Student: The site on this Clostridium phage head-tail connector protein has a glutamate on a helix, right beside a patch of methionine and isoleucine side chains. I want to see how a nanobody fits around it.

The target sequence is: MCSINQNILEMVKSIIPGAPTNLINYYIQKATNYFLTVTNQPTVPQNAETIIVELVIIYYNKLGYEGLISSSQGSNTLNFGTDIPQYLKAEINQFINIKWV

The starting nanobody is: QVQLVESGGGLVQPGGSLRLSCAASRSISDFYVVGWYRQAPGKERESVASHYRHFNPQYADSVKGRFTISRDNAKNTVYLQMNSLKPEDTAVYYCTTFSGGSSDRSWGQGTQVTVSS

Predicted complex (target, then binder):
């Protein structure tokens, strides 16, 4: 049985097969961290896999190799959340896990 | 469980055009990644074109500007328009789909394209 991380990688490779695997894995990590942070989820639910996939595609198209280099120098790391299309933000928000004290 | 059947291959002279079709046995939504791969004798299978939802299609550098992937969801069919064909395009062309369930990649049996004078 394939893991969620393996499924996300295979989906991304199918969509952007020309992208280097190390760049894909970097963007998977960034997209996952963003999702978990915003939603307060402990792990990525299976029905949210396509959200991670689409975030990776968006990051790749906007940032490419230049984004990876700039991110390692700290200039672009904090902006991953600001370029997300509104439809995808709405889908992410449906997973927000809020507990009241 | 999607079954795929390719058609439209054949023998064509350099500079010619072909349109490949790929019929799916059931409905394929926009959440399926659709793609075309090819395999020349003695070479590994390589991606030629892919498409997912509203994102721009992706093409191998060797076919950019000459090939166009499209789909008609009403007909459950994926197309590859191949223009300005070169002998280097000679291969078996495979249609593929990959669903969001991610373990469900489907392949067609392939269609031969031969570009030769």

Tutor: The structures, and whether each edit strengthens or weakens binding, are computed and have not been checked by measurement. Numbering is sequential along each chain, with no antibody scheme. That glutamate is the target's E54. Every edit is in the binder, and each variant is compared with the reference, the best design so far.

Student: What does Y52->G do in CDR2?

Tutor: It is expected to hurt badly. Y52 lies against the target's M11, I15, E54 and I57 and hydrogen bonds to E54, so it serves both the greasy patch and the acid. Glycine has no side chain for either job, and the variant has no reliable binding pose.

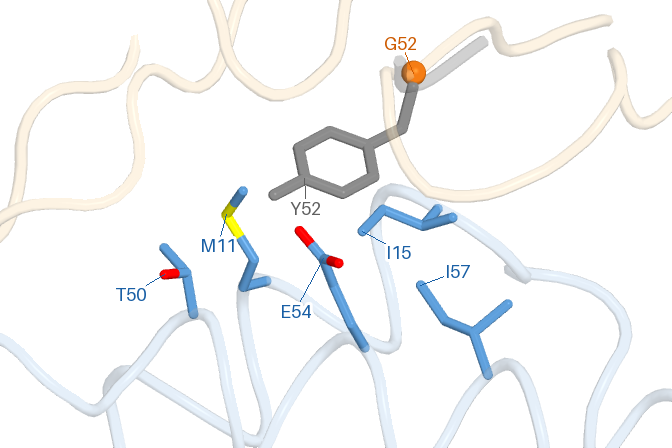
Y52->G laid onto the reference pose near the target's M11, I15, E54 and I57, with the old side chain gray, the new one orange and target residues blue. The close-ups each come from a single predicted structure, whose polar contacts are dashed; the text follows the consensus of the predictions, so the two can differ.

Student: And Y52->I, with G101->R in CDR3?

Tutor: That pair is also expected to hurt badly, with no credible pose. Isoleucine is hydrophobic but lacks tyrosine's reach and its hydroxyl for E54. G101 only grazes the target's N7, and arginine adds bulk there. Losing the tyrosine may be enough, but the edits aren't separated.

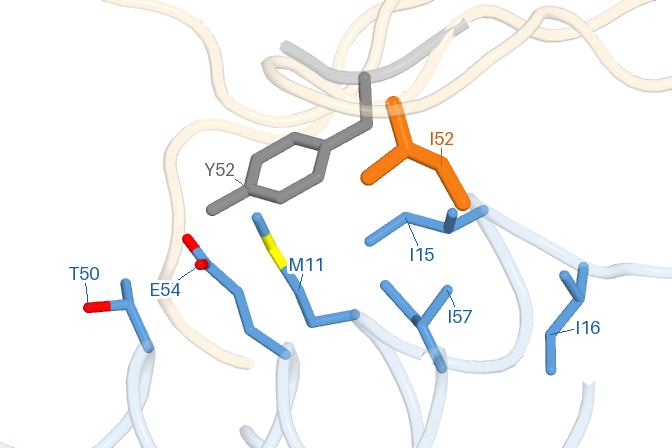
Y52->I laid onto the reference pose, with the target's M11, I15, E54 and I57.

Student: What about S99->T in CDR3?

Tutor: It is expected to hurt, and the pose becomes uncertain. S99 only brushes the target's M11, so the contacts don't explain this. Threonine's branch might alter the shape of the loop.

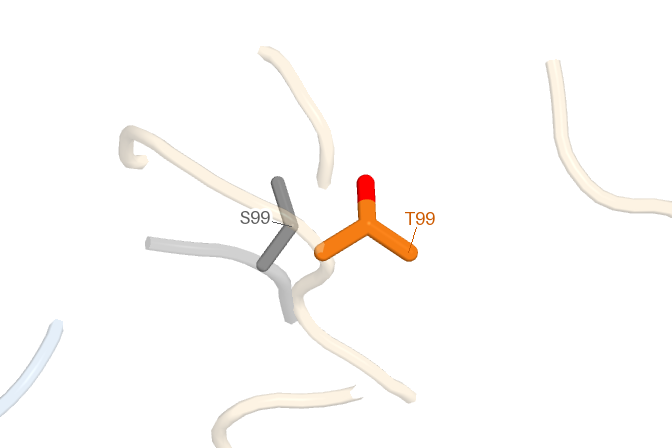
S99->T laid onto the reference pose, with no target residue close enough to draw.

Student: Suppose we combine F31->G in CDR1 with S99->P.

Tutor: Expect that to hurt a great deal, with no dependable pose. F31 lightly touches the target's M11 and E54, so little direct contact is at stake. Glycine loosens a backbone and proline constrains it, so either loop could be disturbed.

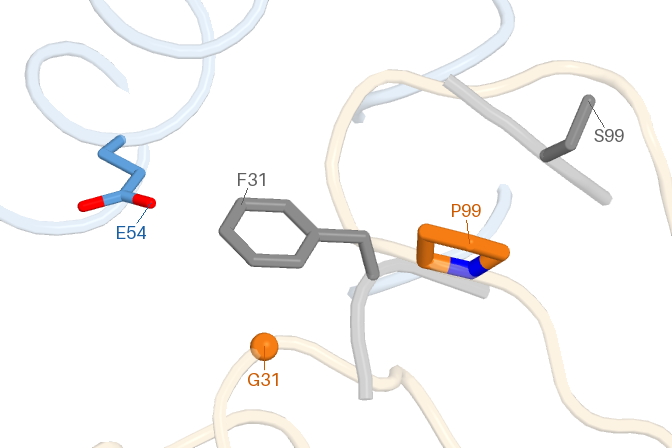
F31->G and S99->P, with the target's E54.

Student: How do V33->N in CDR1 and F55->L in CDR2 fare?

Tutor: They are expected to hurt severely, leaving the placement unresolved. V33 rests on the target's M11, S14 and I15, while F55 covers E54, I57 and I58. Asparagine brings a polar group to a largely greasy surface, and leucine gives up the broad ring. Either could be responsible.

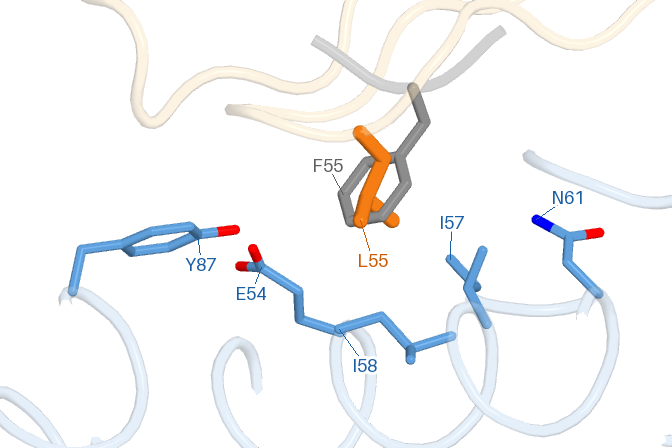
F55->L, with the target's E54, I57, I58, N61 and Y87.

Student: What happens with F98->L in CDR3?

Tutor: This is expected to help, and it becomes the reference. Leucine sits against the target's E10 and M11, just as phenylalanine does. Hydrogen bonds appear elsewhere: from the binder's S50 to the target's S14 backbone, from the G101 backbone to the target's Q46, and from S103 to the target's N7. Perhaps the smaller side chain lets the binder settle closer.

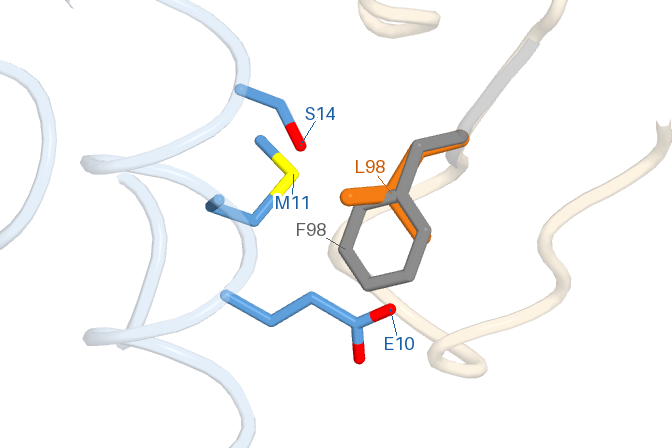
F98->L, with the target's E10, M11 and S14.

Student: On that reference, what about Q58->R in CDR2 plus G100->R in CDR3?

Tutor: They are expected to make little difference, so neither is kept. R58 retains the glutamine's contact with the target's I16 and adds a hydrogen bond to N61. R100 lies on the target's T50, where glycine only skims M11 and E49. However, the bonds to the target's S14 backbone and Q46 disappear, which may cancel the gains.

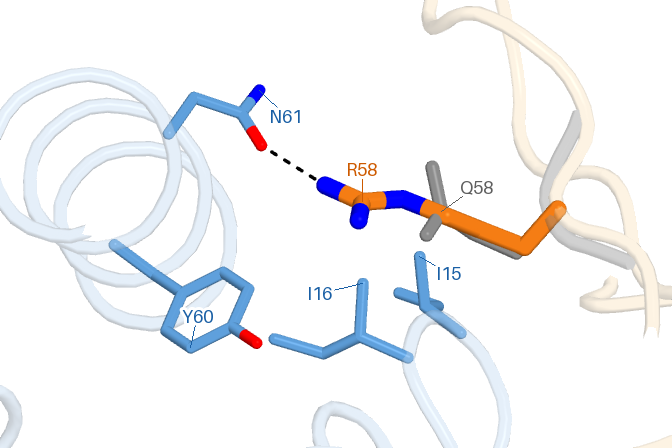
Q58->R, with the target's I15, I16, Y60 and N61.

Student: And Q58->R alone?

Tutor: Binding is expected to stay about the same, and so the reference stands. The arginine reaches the target's Y60 as well as I16, and again hydrogen bonds to N61. Extra contacts need not pay, possibly because a long side chain gives up freedom and water to make them.

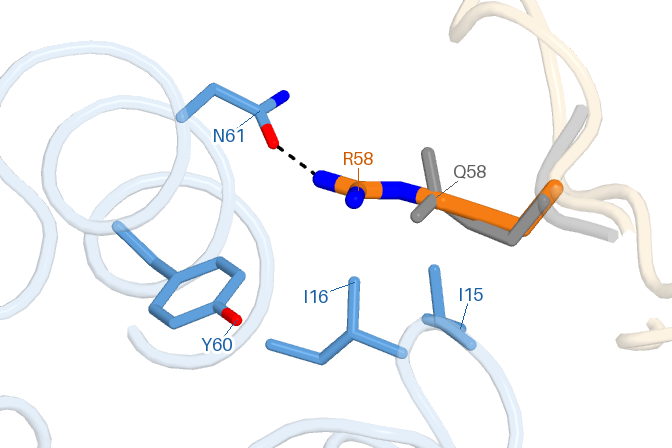
Q58->R, with the target's I15, I16, Y60 and N61.

Student: What if G100->R comes with R105->K, also in CDR3?

Tutor: Together they are expected to help, and both enter the reference. R100 rests on the target's M11 and T50, plausibly using its long hydrocarbon stem. K105 keeps the arginine's hydrogen bond to the target's S14 but not its salt bridge to E10. Nearby, the binder's G101 backbone switches from the target's Q46 to E49, while S103 loses a hydrogen bond to N7 and comes against C2 and E10. The loop seems to reseat, and neither edit can take sole credit.

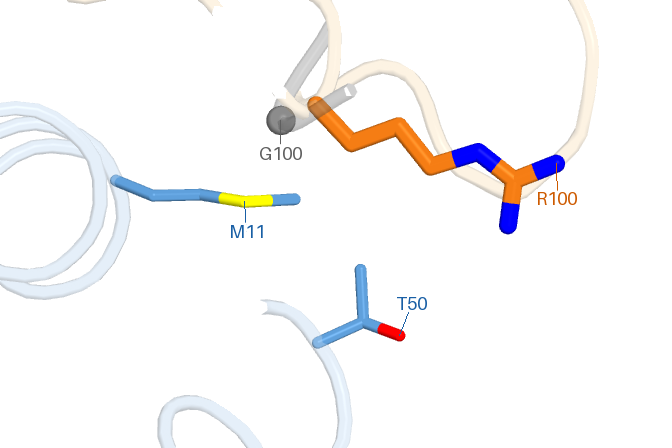
G100->R, with the target's M11 and T50.

Student: How about F31->Y with D104->S in CDR3?

Tutor: This variant is expected to help too, and is carried forward. By now F31 lies on the target's T50, and tyrosine does the same. Position 104 has no stable target contact before or after, and the binder's G101 and S103 let go of E49 and C2. The contacts don't account for the gain. Removing a negative charge might suit a site bearing several glutamates, but that edit isn't isolated.

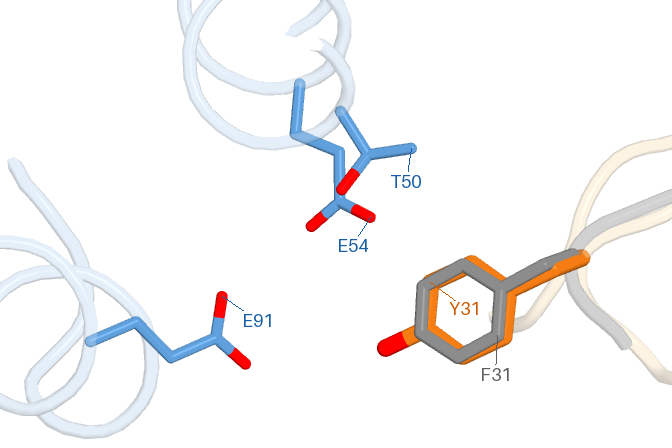
F31->Y, with the target's T50, E54 and E91.

Student: What does F55->V do?

Tutor: It is expected to hurt badly. Of the target's E54, I57 and I58, valine reaches only I57. The binder's Y52 also loses I57 and its hydrogen bond to E54, and H54 loses its bond to the target's Y87. New contacts, from Y31 to the target's E91 and from R53 to Y87 and E91, don't compensate. This suggests that the ring holds its CDR2 neighbours in position.

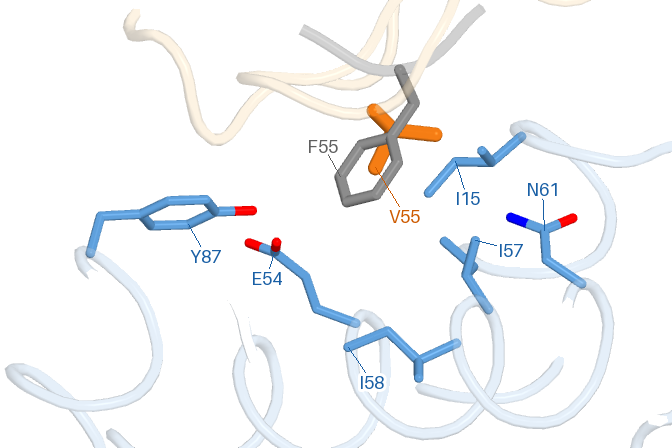
F55->V, with the target's E54, I57, I58 and Y87.

Student: And S50->N in CDR2 with G101->E?

Tutor: Those are expected to hurt. The binder's S50 nestles against the target's I15 and hydrogen bonds to the backbone of S14 and I15. The larger asparagine loses all that and meets P17 instead. E101 loses the backbone bond that glycine now makes to the target's N7, and brings an acid toward an acidic site. R100 gains bonds to N7 and Q46 but leaves M11, and S103 slips off Q6 and N7. Either edit could be the cause.

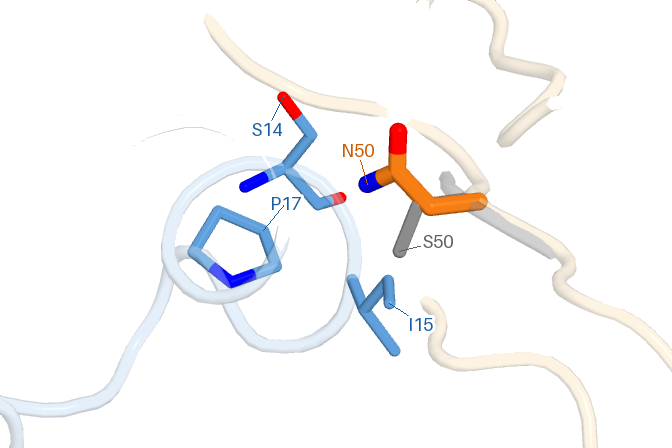
S50->N, with the target's S14, I15 and P17.

Student: What about V33->R with F55->Y?

Tutor: The pair is expected to hurt heavily, and no trustworthy pose emerges. Arginine puts a long, charged chain where valine fits against the target's S14 and I15. Tyrosine keeps the ring but adds a hydroxyl near the target's isoleucines. We can't tell whether tyrosine alone would be tolerated.

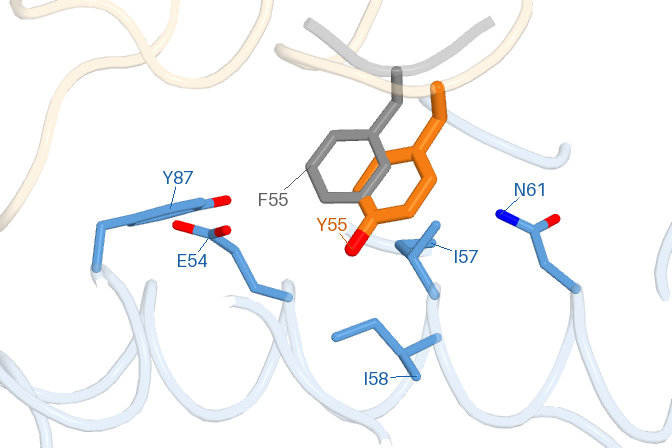
F55->Y, with the target's E54, I57, I58, N61 and Y87.

Student: How does F55->E fare?

Tutor: It is expected to hurt badly, again without a convincing pose. It replaces the ring covering the target's I57 and I58 with a negative charge next to E54. Lost hydrophobic contact and repulsion probably both contribute.

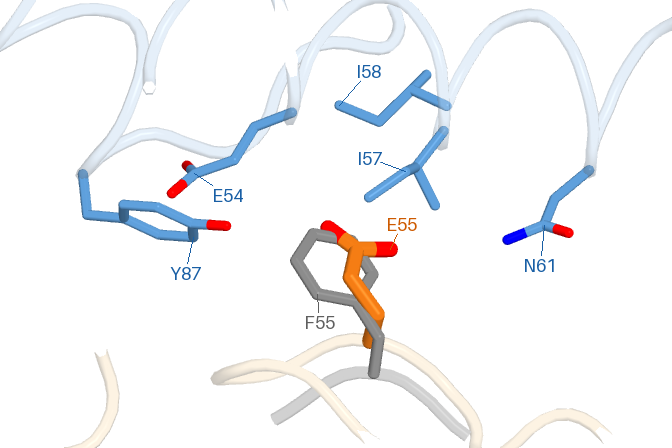
F55->E, with the target's E54, I57, I58, N61 and Y87.

Student: What if we restore the starting residues with R100->G and K105->R?

Tutor: The reversal is expected to hurt. G100 loses the target's T50 and scarcely meets M11, and the binder's S103 loses Q6, N7 and E10. R105 keeps the bond to the target's S14 and regains the salt bridge to E10, but that isn't enough. This supports R100 and K105 as a pair, still without separating them.

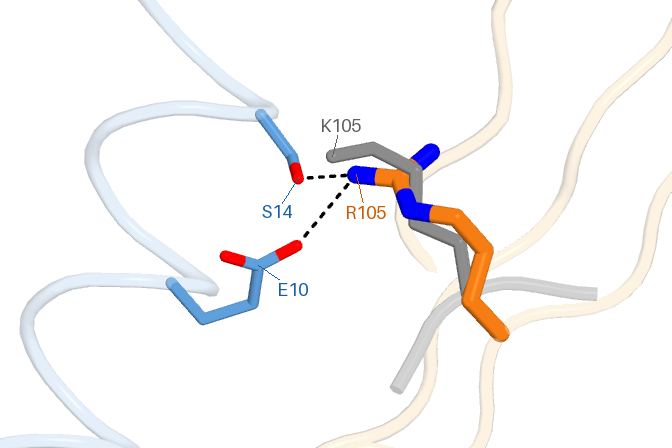
K105->R, with the target's E10 and S14.

Student: And V33->L with F55->W?

Tutor: They are expected to hurt greatly, with no reliable placement. Both stay hydrophobic but grow, leucine at the target's S14 and I15, and tryptophan at E54, I57 and I58. Crowding is a reasonable guess, at either position or both.

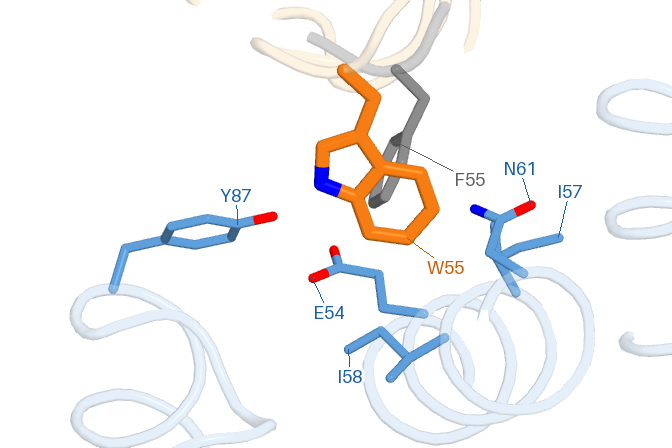
F55->W, with the target's E54, I57, I58, N61 and Y87.

Student: Which design comes out best overall?

Tutor: The one carrying F31->Y, F98->L, G100->R, D104->S and R105->K. It is predicted to bind far better than the start, with a confidently modelled interface.

Its sequence is: QVQLVESGGGLVQPGGSLRLSCAASRSISDYYVVGWYRQAPGKERESVASHYRHFNPQYADSVKGRFTISRDNAKNTVYLQMNSLKPEDTAVYYCTTLSRGSSSKSWGQGTQVTVSS

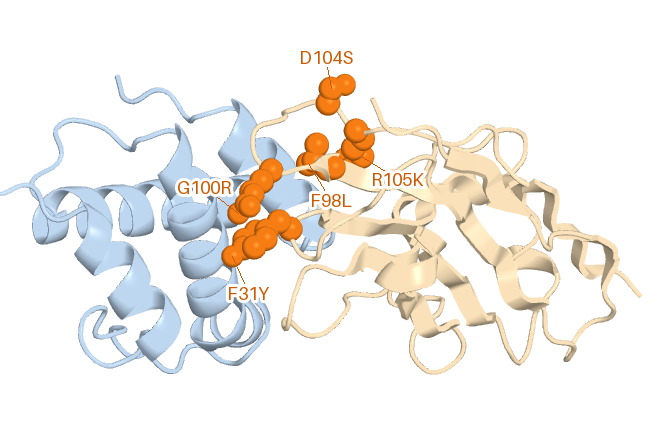
The final complex, with the target pale blue, the binder pale orange and side chains that differ from the start as orange spheres.

Student: So what does this target want from a binder?

Tutor: The predictions favor an aromatic core in CDR2. Y52 covers the target's M11, I15 and I57 while hydrogen bonding to E54, and F55 covers E54, I57 and I58. Beside them, the binder's R53 forms a salt bridge with E54 and H54 bonds to Y87, though neither is varied here. Small residues appear to suit the target's S14 and I15, namely the binder's V33 and S50, but these change only alongside other edits.

In CDR3, the predictions favor leucine over phenylalanine at 98, serine over threonine at 99, and R100 paired with K105. Y31 and S104 are likewise favored together. They argue against stripping the ring from 52 or 55, putting an acid at 55 and, less certainly, replacing G101. An added hydrogen bond or salt bridge does not by itself mean better predicted binding.